The starting design was a 64-residue minibinder against a YbjN domain-containing protein from Pseudidiomarina.

Target sequence: MRNTGLKLAMLLAIFSASSQAQVGGTDAEENYDKRVKIALQETDFNYEIDEDGDFKLVMEFDDARSQVVYVSTRTYRLEHLEIREVWSIGHVSDTQLSAELANQFLSESSDMILGGWEQQTWGDQQVVIFRAKMSANASGETLASAIGAVSQTADDIEKELVGTDEL

Starting design: MNWDLVSKAAREIAEEILASGEPSGIVKRLTVYDPEDGSTVTVEAKFRRFKVGDESQVFFKLRR

Folding the sequences together gives this model.
Amino acid sequence: MRNTGLKLAMLLAIFSASSQAQVGGTDAEENYDKRVKIALQETDFNYEIDEDGDFKLVMEFDDARSQVVYVSTRTYRLEHLEIREVWSIGHVSDTQLSAELANQFLSESSDMILGGWEQQTWGDQQVVIFRAKMSANASGETLASAIGAVSQTADDIEKELVGTDEL
Amino acid sequence: MNWDLVSKAAREIAEEILASGEPSGIVKRLTVYDPEDGSTVTVEAKFRRFKVGDESQVFFKLRR
């Protein structure tokens, strides 16, 4: 995978059919939401579009840490609201979460201005995700602020839990 | 309370952090007064420096 200013080699019409990225024909069969691509192009963020059409960003901090954040292509509707989700994994456990840890996630979520923690089961693992919800038509500035807050929040808890549990 | 006042106060600090080169992970408690309705709120802001291309940007999260 080749990436020149992006973390992922993008197949856009700006490349020749035989160059690093392939190309204009993919627009006719795209499975991603162009609103997100347009918004992210207003930022300097690097991203890749995955097989599900979701936008994966690897956010790098100045302390050599990084965090993966997703902007979902799928939206959900509640009447006149069309909702886009920005999310990042903060914790993965091979076992059921302790009550103390689960209560910590709930308590921290009550304080957040944007987003909250949720737990999902992925196969035999418990995955704790920080998820923010906003307008599906969010601007690049709105997405950048959300990506910054979501990635920071997920990295903060990952750092805290690894520091206490040594995994 | 007009939450634009809170957000703008945090953004001003983020720009100062960006310009000064301070380390990532700065936590500040912001107390913001709204003169139009007389309300005051205190929030905790955590600022983090991100590498974006060849440059840095500072983003923050807010907690009540």

All structures and binding effects described here were predicted by computation, and none was measured in a laboratory.

The binder's second strand paired with a target strand, Arg49 and Lys51 making backbone hydrogen bonds to the target's Asp62 and Glu60. Binder Phe50 and Phe59 lay against the target helix around Gly148, while Lys46, Arg48 and Lys61 formed salt bridges with Asp156 further along it. At the binder's C-terminus, Leu62 and Arg64 bonded to the backbone of target Ile113 and Asp111. Each variant was compared with its parent, the best design up to that point.

## Positions 27 and 61

V27K + K61N was a far better predicted binder than the starting design. Position 27, on the first strand, had no stable contact with the target either way. On the third strand, Lys61 had reached along target Ala149, Gln152 and Thr153 to Asp156. The shorter Asn61 gave up that salt bridge, stayed against Ala149 and hydrogen-bonded to Thr153. A neutral side chain may suit this site better, though neither mutation was tested alone. Both were carried forward.

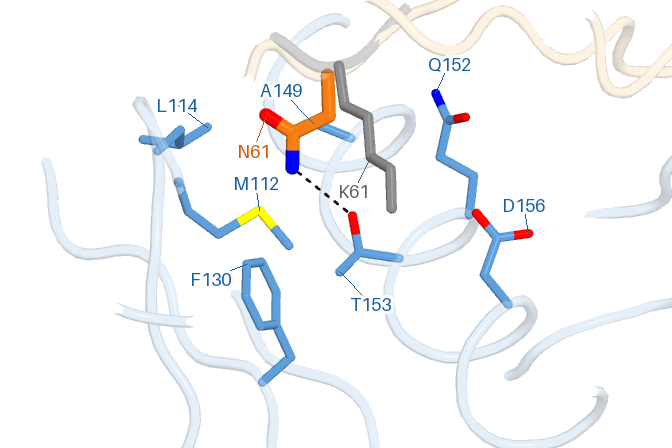
K61N near target Ala149, Thr153 and Asp156, with the old side chain gray, the new one orange and target residues blue. In every panel, a dashed line is a polar contact in that particular model; the discussion ignores those that don't recur across predictions.

## Position 60

F60L gave a far poorer predicted binder. Both side chains only grazed target Ala149 and Gln152, so direct contacts explain little. Binder Phe59 lost touch with target Ser145, and Lys46 its close contact with Asp156, suggesting that the ring helped hold the binder's sheet in shape.

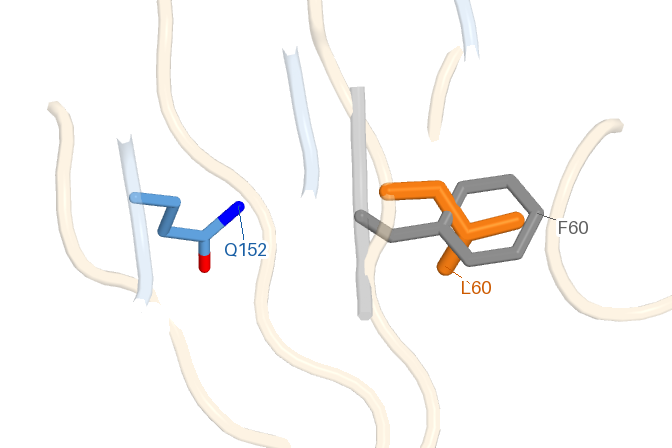
F60L beside target Gln152.

## Position 63

With R63I, the design was a poorer predicted binder. Arg63 had rested against target Asp111 and Met112, whereas isoleucine reached only Asp111. Binder Lys46 also lost its salt bridge to Asp156. A long, charged side chain probably suits this acidic edge better than a short, greasy one.

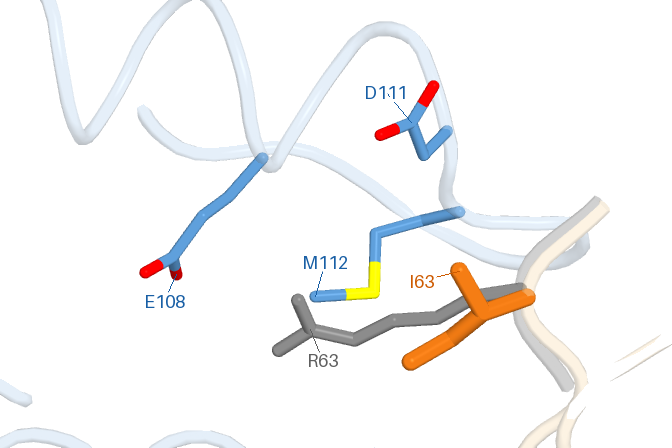
R63I with target Glu108, Asp111 and Met112.

## Positions 49 and 61

R49L + N61I was a poorer predicted binder. Leu49 kept the backbone pairing with target Asp62 but could not form arginine's salt bridge. Ile61 traded the hydrogen bond to target Thr153 for contact with Gln152. Each mutation removed a polar interaction, and their costs could not be separated.

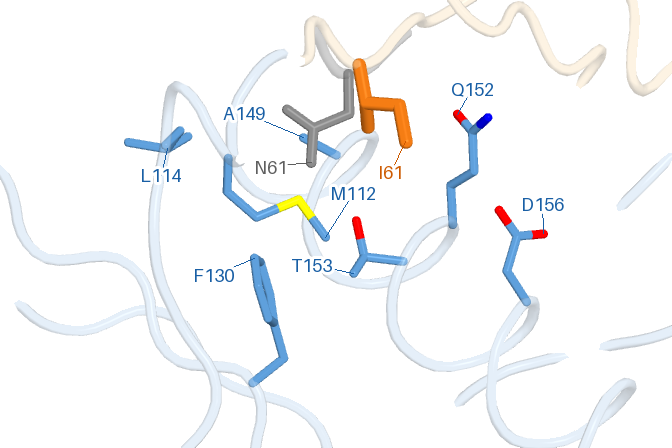
N61I near target Ala149, Gln152 and Thr153.

## Positions 50 and 61

F50M + N61A was about as good a predicted binder as the parent. Flexible Met50 kept the ring's contacts with target Met59, Phe61 and Gly148, and added Gln152. Ala61 touched Ala149 and Gln152 but lost the Thr153 hydrogen bond, while binder Gly53 gained a backbone bond to target Asp44. Gains and losses may have cancelled, and the parent was kept.

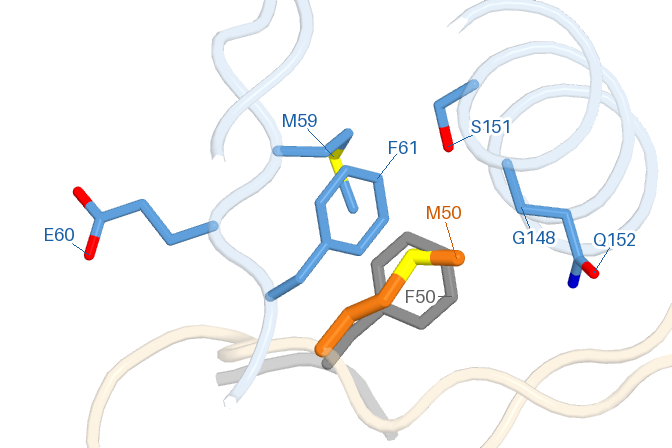
F50M among target Met59, Phe61, Gly148 and Gln152.

## Position 57

Q57N produced a far poorer predicted binder. Gln57, on the third strand, had only brushed target Asp44 and Phe45, and the shorter asparagine made no lasting contact. Binder Asn61 gained a hydrogen bond to the backbone of target Leu114. These small changes do not account for so large a drop.

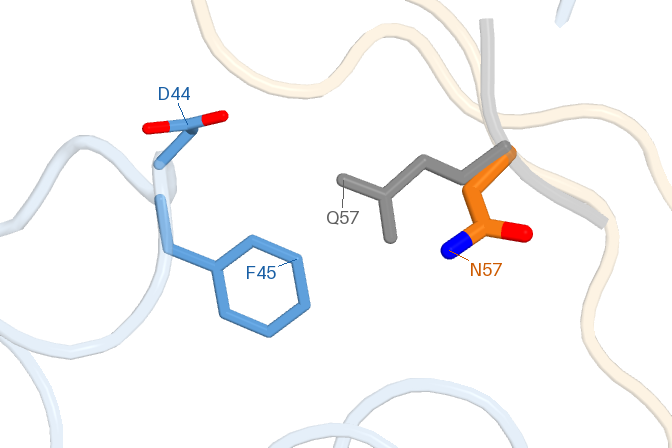
Q57N beside target Asp44 and Phe45.

## Positions 51 and 59

K51Y + F59I was a far poorer predicted binder. Tyr51 preserved the strand pairing with target Glu60 and added contact with Phe61, but removed a positive charge from an acidic area. Phe59 had spanned target Phe45, Ala144, Ser145 and Gly148, with a backbone hydrogen bond to Gln152. Ile59 kept only Gly148, and binder Phe50 lost its own contact there. Losing the broad ring is the likelier cause, although the pair leaves this uncertain.

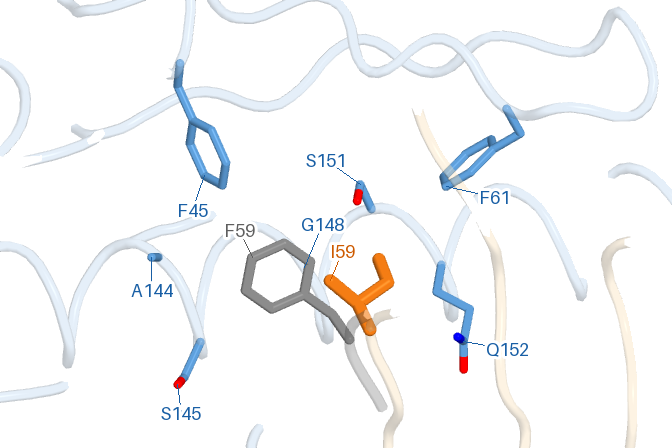
F59I with target Phe45, Ala144, Ser145 and Gly148.

## Position 50

A far poorer predicted binder came from F50W. Tryptophan retained the contacts with target Met59, Phe61 and Gly148 and also reached Phe45. Despite the extra contact, its double ring may have been too bulky for the space between the target's strand and helix.

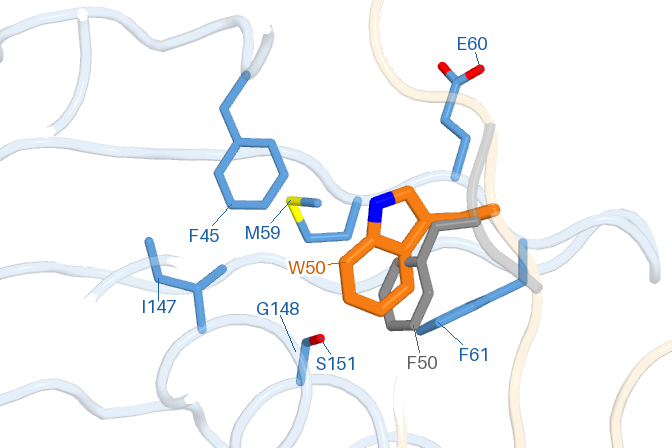
F50W among target Phe45, Met59, Phe61 and Gly148.

## Positions 59 and 62

F59Y + L62K was a far poorer predicted binder, and it could not be placed reliably on the target. Tyrosine added a hydroxyl to the ring that had lain over target Phe45 and Gly148. Lysine put a charge where Leu62 had met the hydrophobic target Ile113. Either could have disturbed the fit.

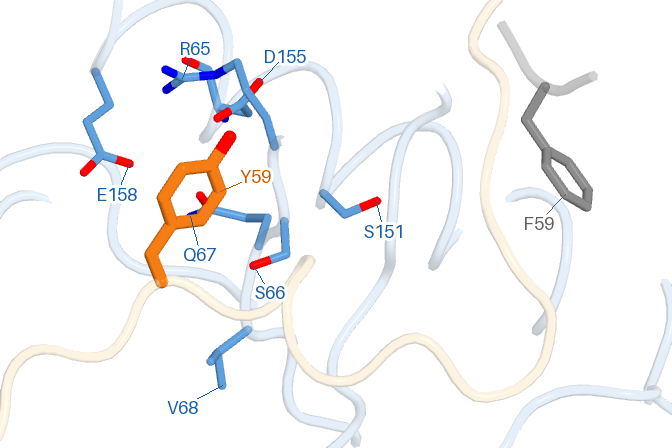
F59Y, with the variant laid onto the earlier design's pose, near target Arg65, Gln67, Ser151 and Asp155.

## Position 61

As a predicted binder, N61H was level with the parent. Histidine kept the Ala149 contact and Thr153 hydrogen bond, extended to target Met112, Leu114 and Phe130, and bonded to the Leu114 backbone. The site accommodated a polar ring, but the added contacts brought no clear gain, and Asn61 stayed.

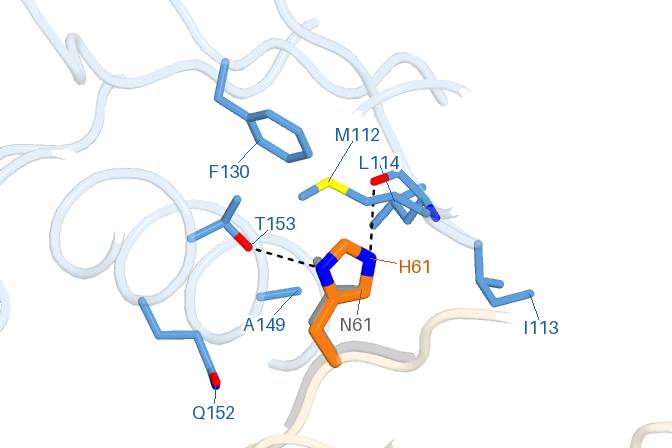
N61H among target Met112, Leu114, Phe130 and Thr153.

## Position 50

F50L made the design a poorer predicted binder. Leucine still met target Met59 and Phe61 but no longer touched Gly148. Glycine leaves an open patch on a helix, which phenylalanine and methionine had covered and leucine was apparently too short to reach.

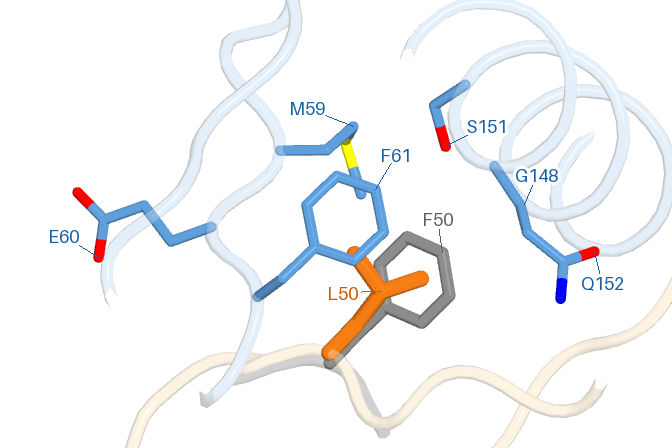
F50L with target Met59, Phe61 and Gly148.

## Positions 61 and 62

N61F + L62F was a far poorer predicted binder, with no dependable bound arrangement. In the parent, Asn61 had bonded to target Thr153 and Leu62 had paired with Ile113. Adjacent bulky rings may have crowded this end of the strand, but neither could be singled out.

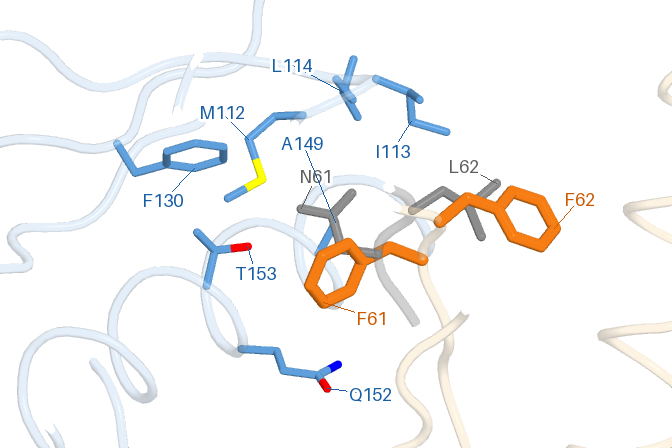
N61F + L62F near target Ile113, Leu114 and Thr153.

## Position 52

V52I was neither a better nor a poorer predicted binder. Both branched side chains, on the second strand, sat against target Asp44 and Phe45. The extra carbon found no new partner, and valine was retained.

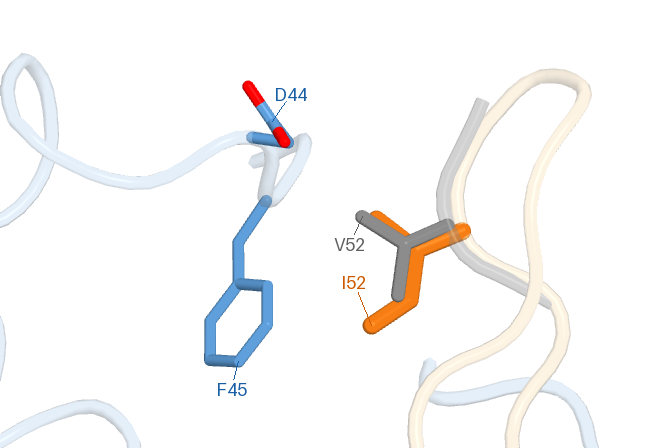
V52I beside target Asp44 and Phe45.

## Position 50

F50Y yielded a far poorer predicted binder. The ring kept its contacts with target Met59, Phe61 and Gly148, and the new hydroxyl allowed hydrogen bonds to Ser151 and the backbone of Gly148 and Gln152. These may not have repaid the cost of burying a polar group in a tight space. Like tryptophan, tyrosine may simply have been too large.

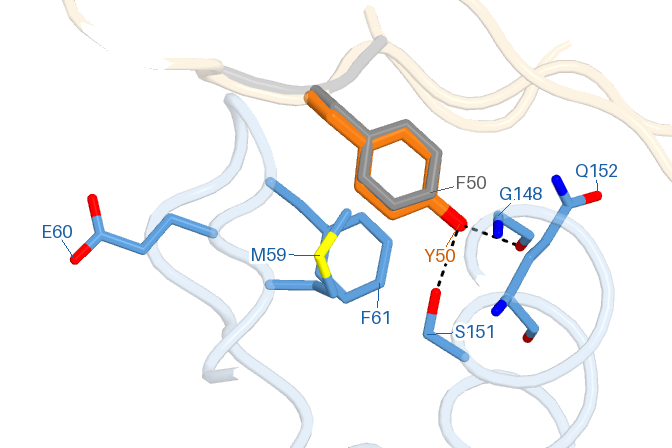
F50Y with target Gly148, Ser151 and Gln152.

## Position 24

S24G left the design an equally good predicted binder. This loop residue lost its side-chain hydrogen bond to target Asp62 but kept the one from its backbone. The hydroxyl seemed to contribute little, and the parent stood.

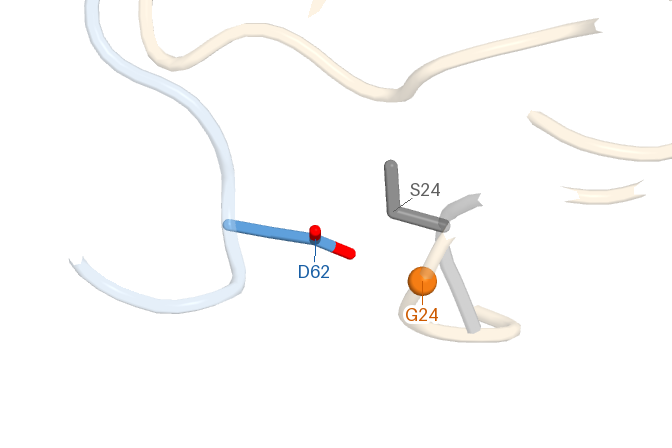
S24G beside target Asp62.

## Position 61

N61L was a far poorer predicted binder. Leucine touched target Ala149, Gln152 and Thr153 but lost asparagine's hydrogen bond. Alanine had been tolerated alongside F50M, so the trouble may have been nonpolar bulk beside polar groups as much as the missing bond.

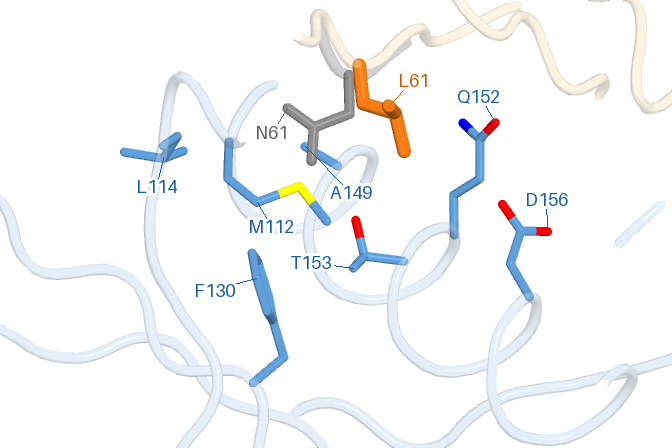
N61L near target Ala149, Gln152 and Thr153.

## Position 62

L62H resulted in a far poorer predicted binder, whose position on the target was uncertain. Leu62 had provided both a backbone bond and hydrophobic contact to target Ile113, and a polar ring is probably a poor substitute. This single mutation also suggests that replacing Leu62 could explain the earlier losses with lysine and phenylalanine.

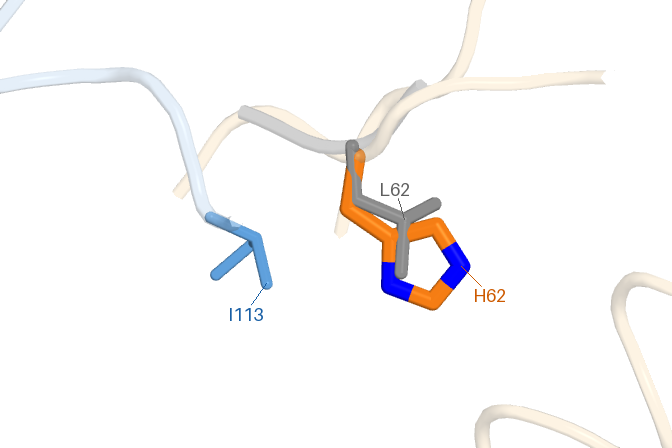
L62H beside target Ile113.

## Position 61

N61Q was a better predicted binder and became the parent. One carbon longer than asparagine, glutamine stayed against target Ala149 but hydrogen-bonded to the Leu114 backbone instead of Thr153. That bond had also appeared in variants that did not improve, including N61H, so it cannot be the whole explanation. A flexible amide may have made it with less strain.

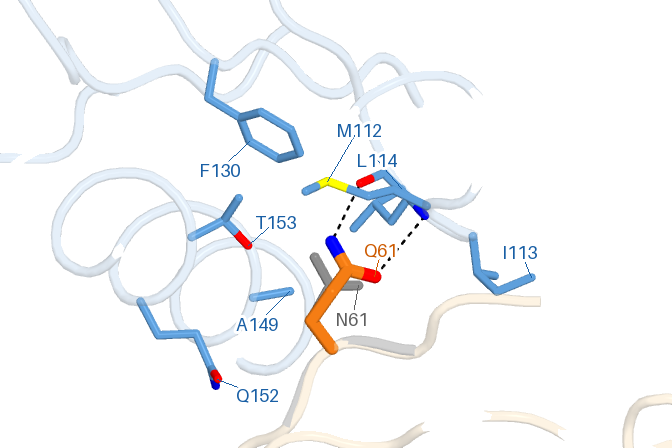
N61Q with target Leu114, Ala149 and Thr153.

## Positions 47 and 49

F47H + R49A was a comparable predicted binder to the new parent and was not adopted. Position 47 only skimmed target Gln152 with either ring. Ala49 lost the salt bridge to target Asp62 but kept the backbone pairing. That salt bridge therefore looked dispensable, which points tentatively to Ile61 as the problem in R49L + N61I.

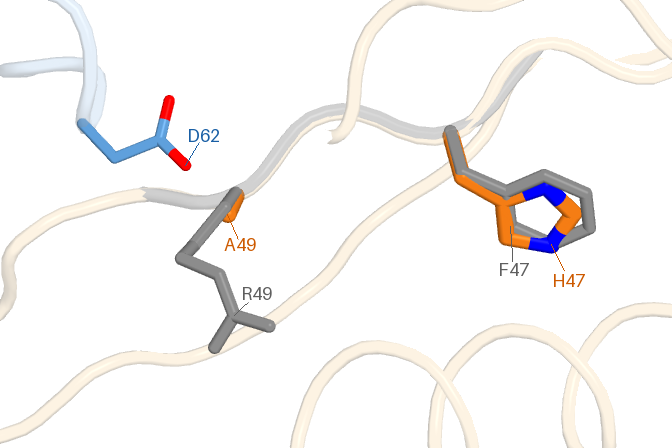
F47H + R49A, shown with target Asp62.

## The final design and what the target wants

The best design carried V27K + K61Q. It was a far better predicted binder than the start, with a confidently modelled interface.

Final design: MNWDLVSKAAREIAEEILASGEPSGIKKRLTVYDPEDGSTVTVEAKFRRFKVGDESQVFFQLRR

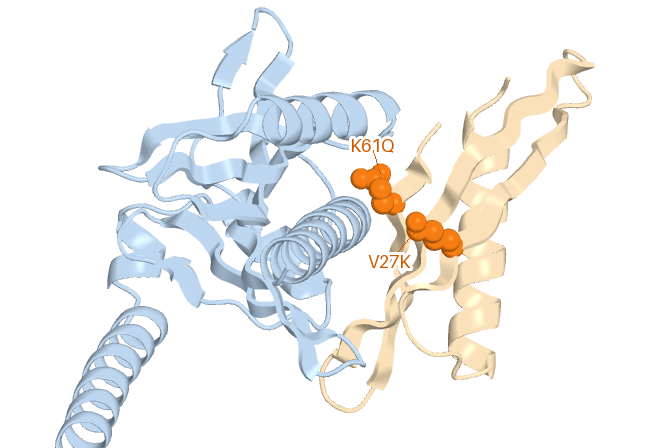
The final complex, with the target pale blue, the binder pale orange and the side chains that differ from the start as orange spheres.

The predictions favored a binder that paired its backbone with target Glu60 and Asp62 on one side, and Asp111 and Ile113 on the other, with hydrophobic side chains covering the helix around Gly148. Binder position 50 needed to reach that glycine without excess bulk. Phenylalanine fitted, as did methionine alongside N61A, while leucine, tyrosine and tryptophan fared worse. Phe59 and Leu62 were best left alone, since every variant replacing either fell sharply, though Phe59 was never changed by itself.

At position 61, the predictions favored a neutral polar side chain, glutamine above asparagine or histidine, and disfavored large hydrophobic ones. Arg63 was preferred to isoleucine beside target Asp111. Lys46 and Arg48 kept their salt bridges to the acidic patch around Asp156, but were never mutated. Positions 24, 47, 49 and 52 tolerated some change, whereas Gln57 and Phe60 were worth keeping despite their slight contact with the target. Extra contacts or hydrogen bonds alone were no guarantee of a better predicted binder.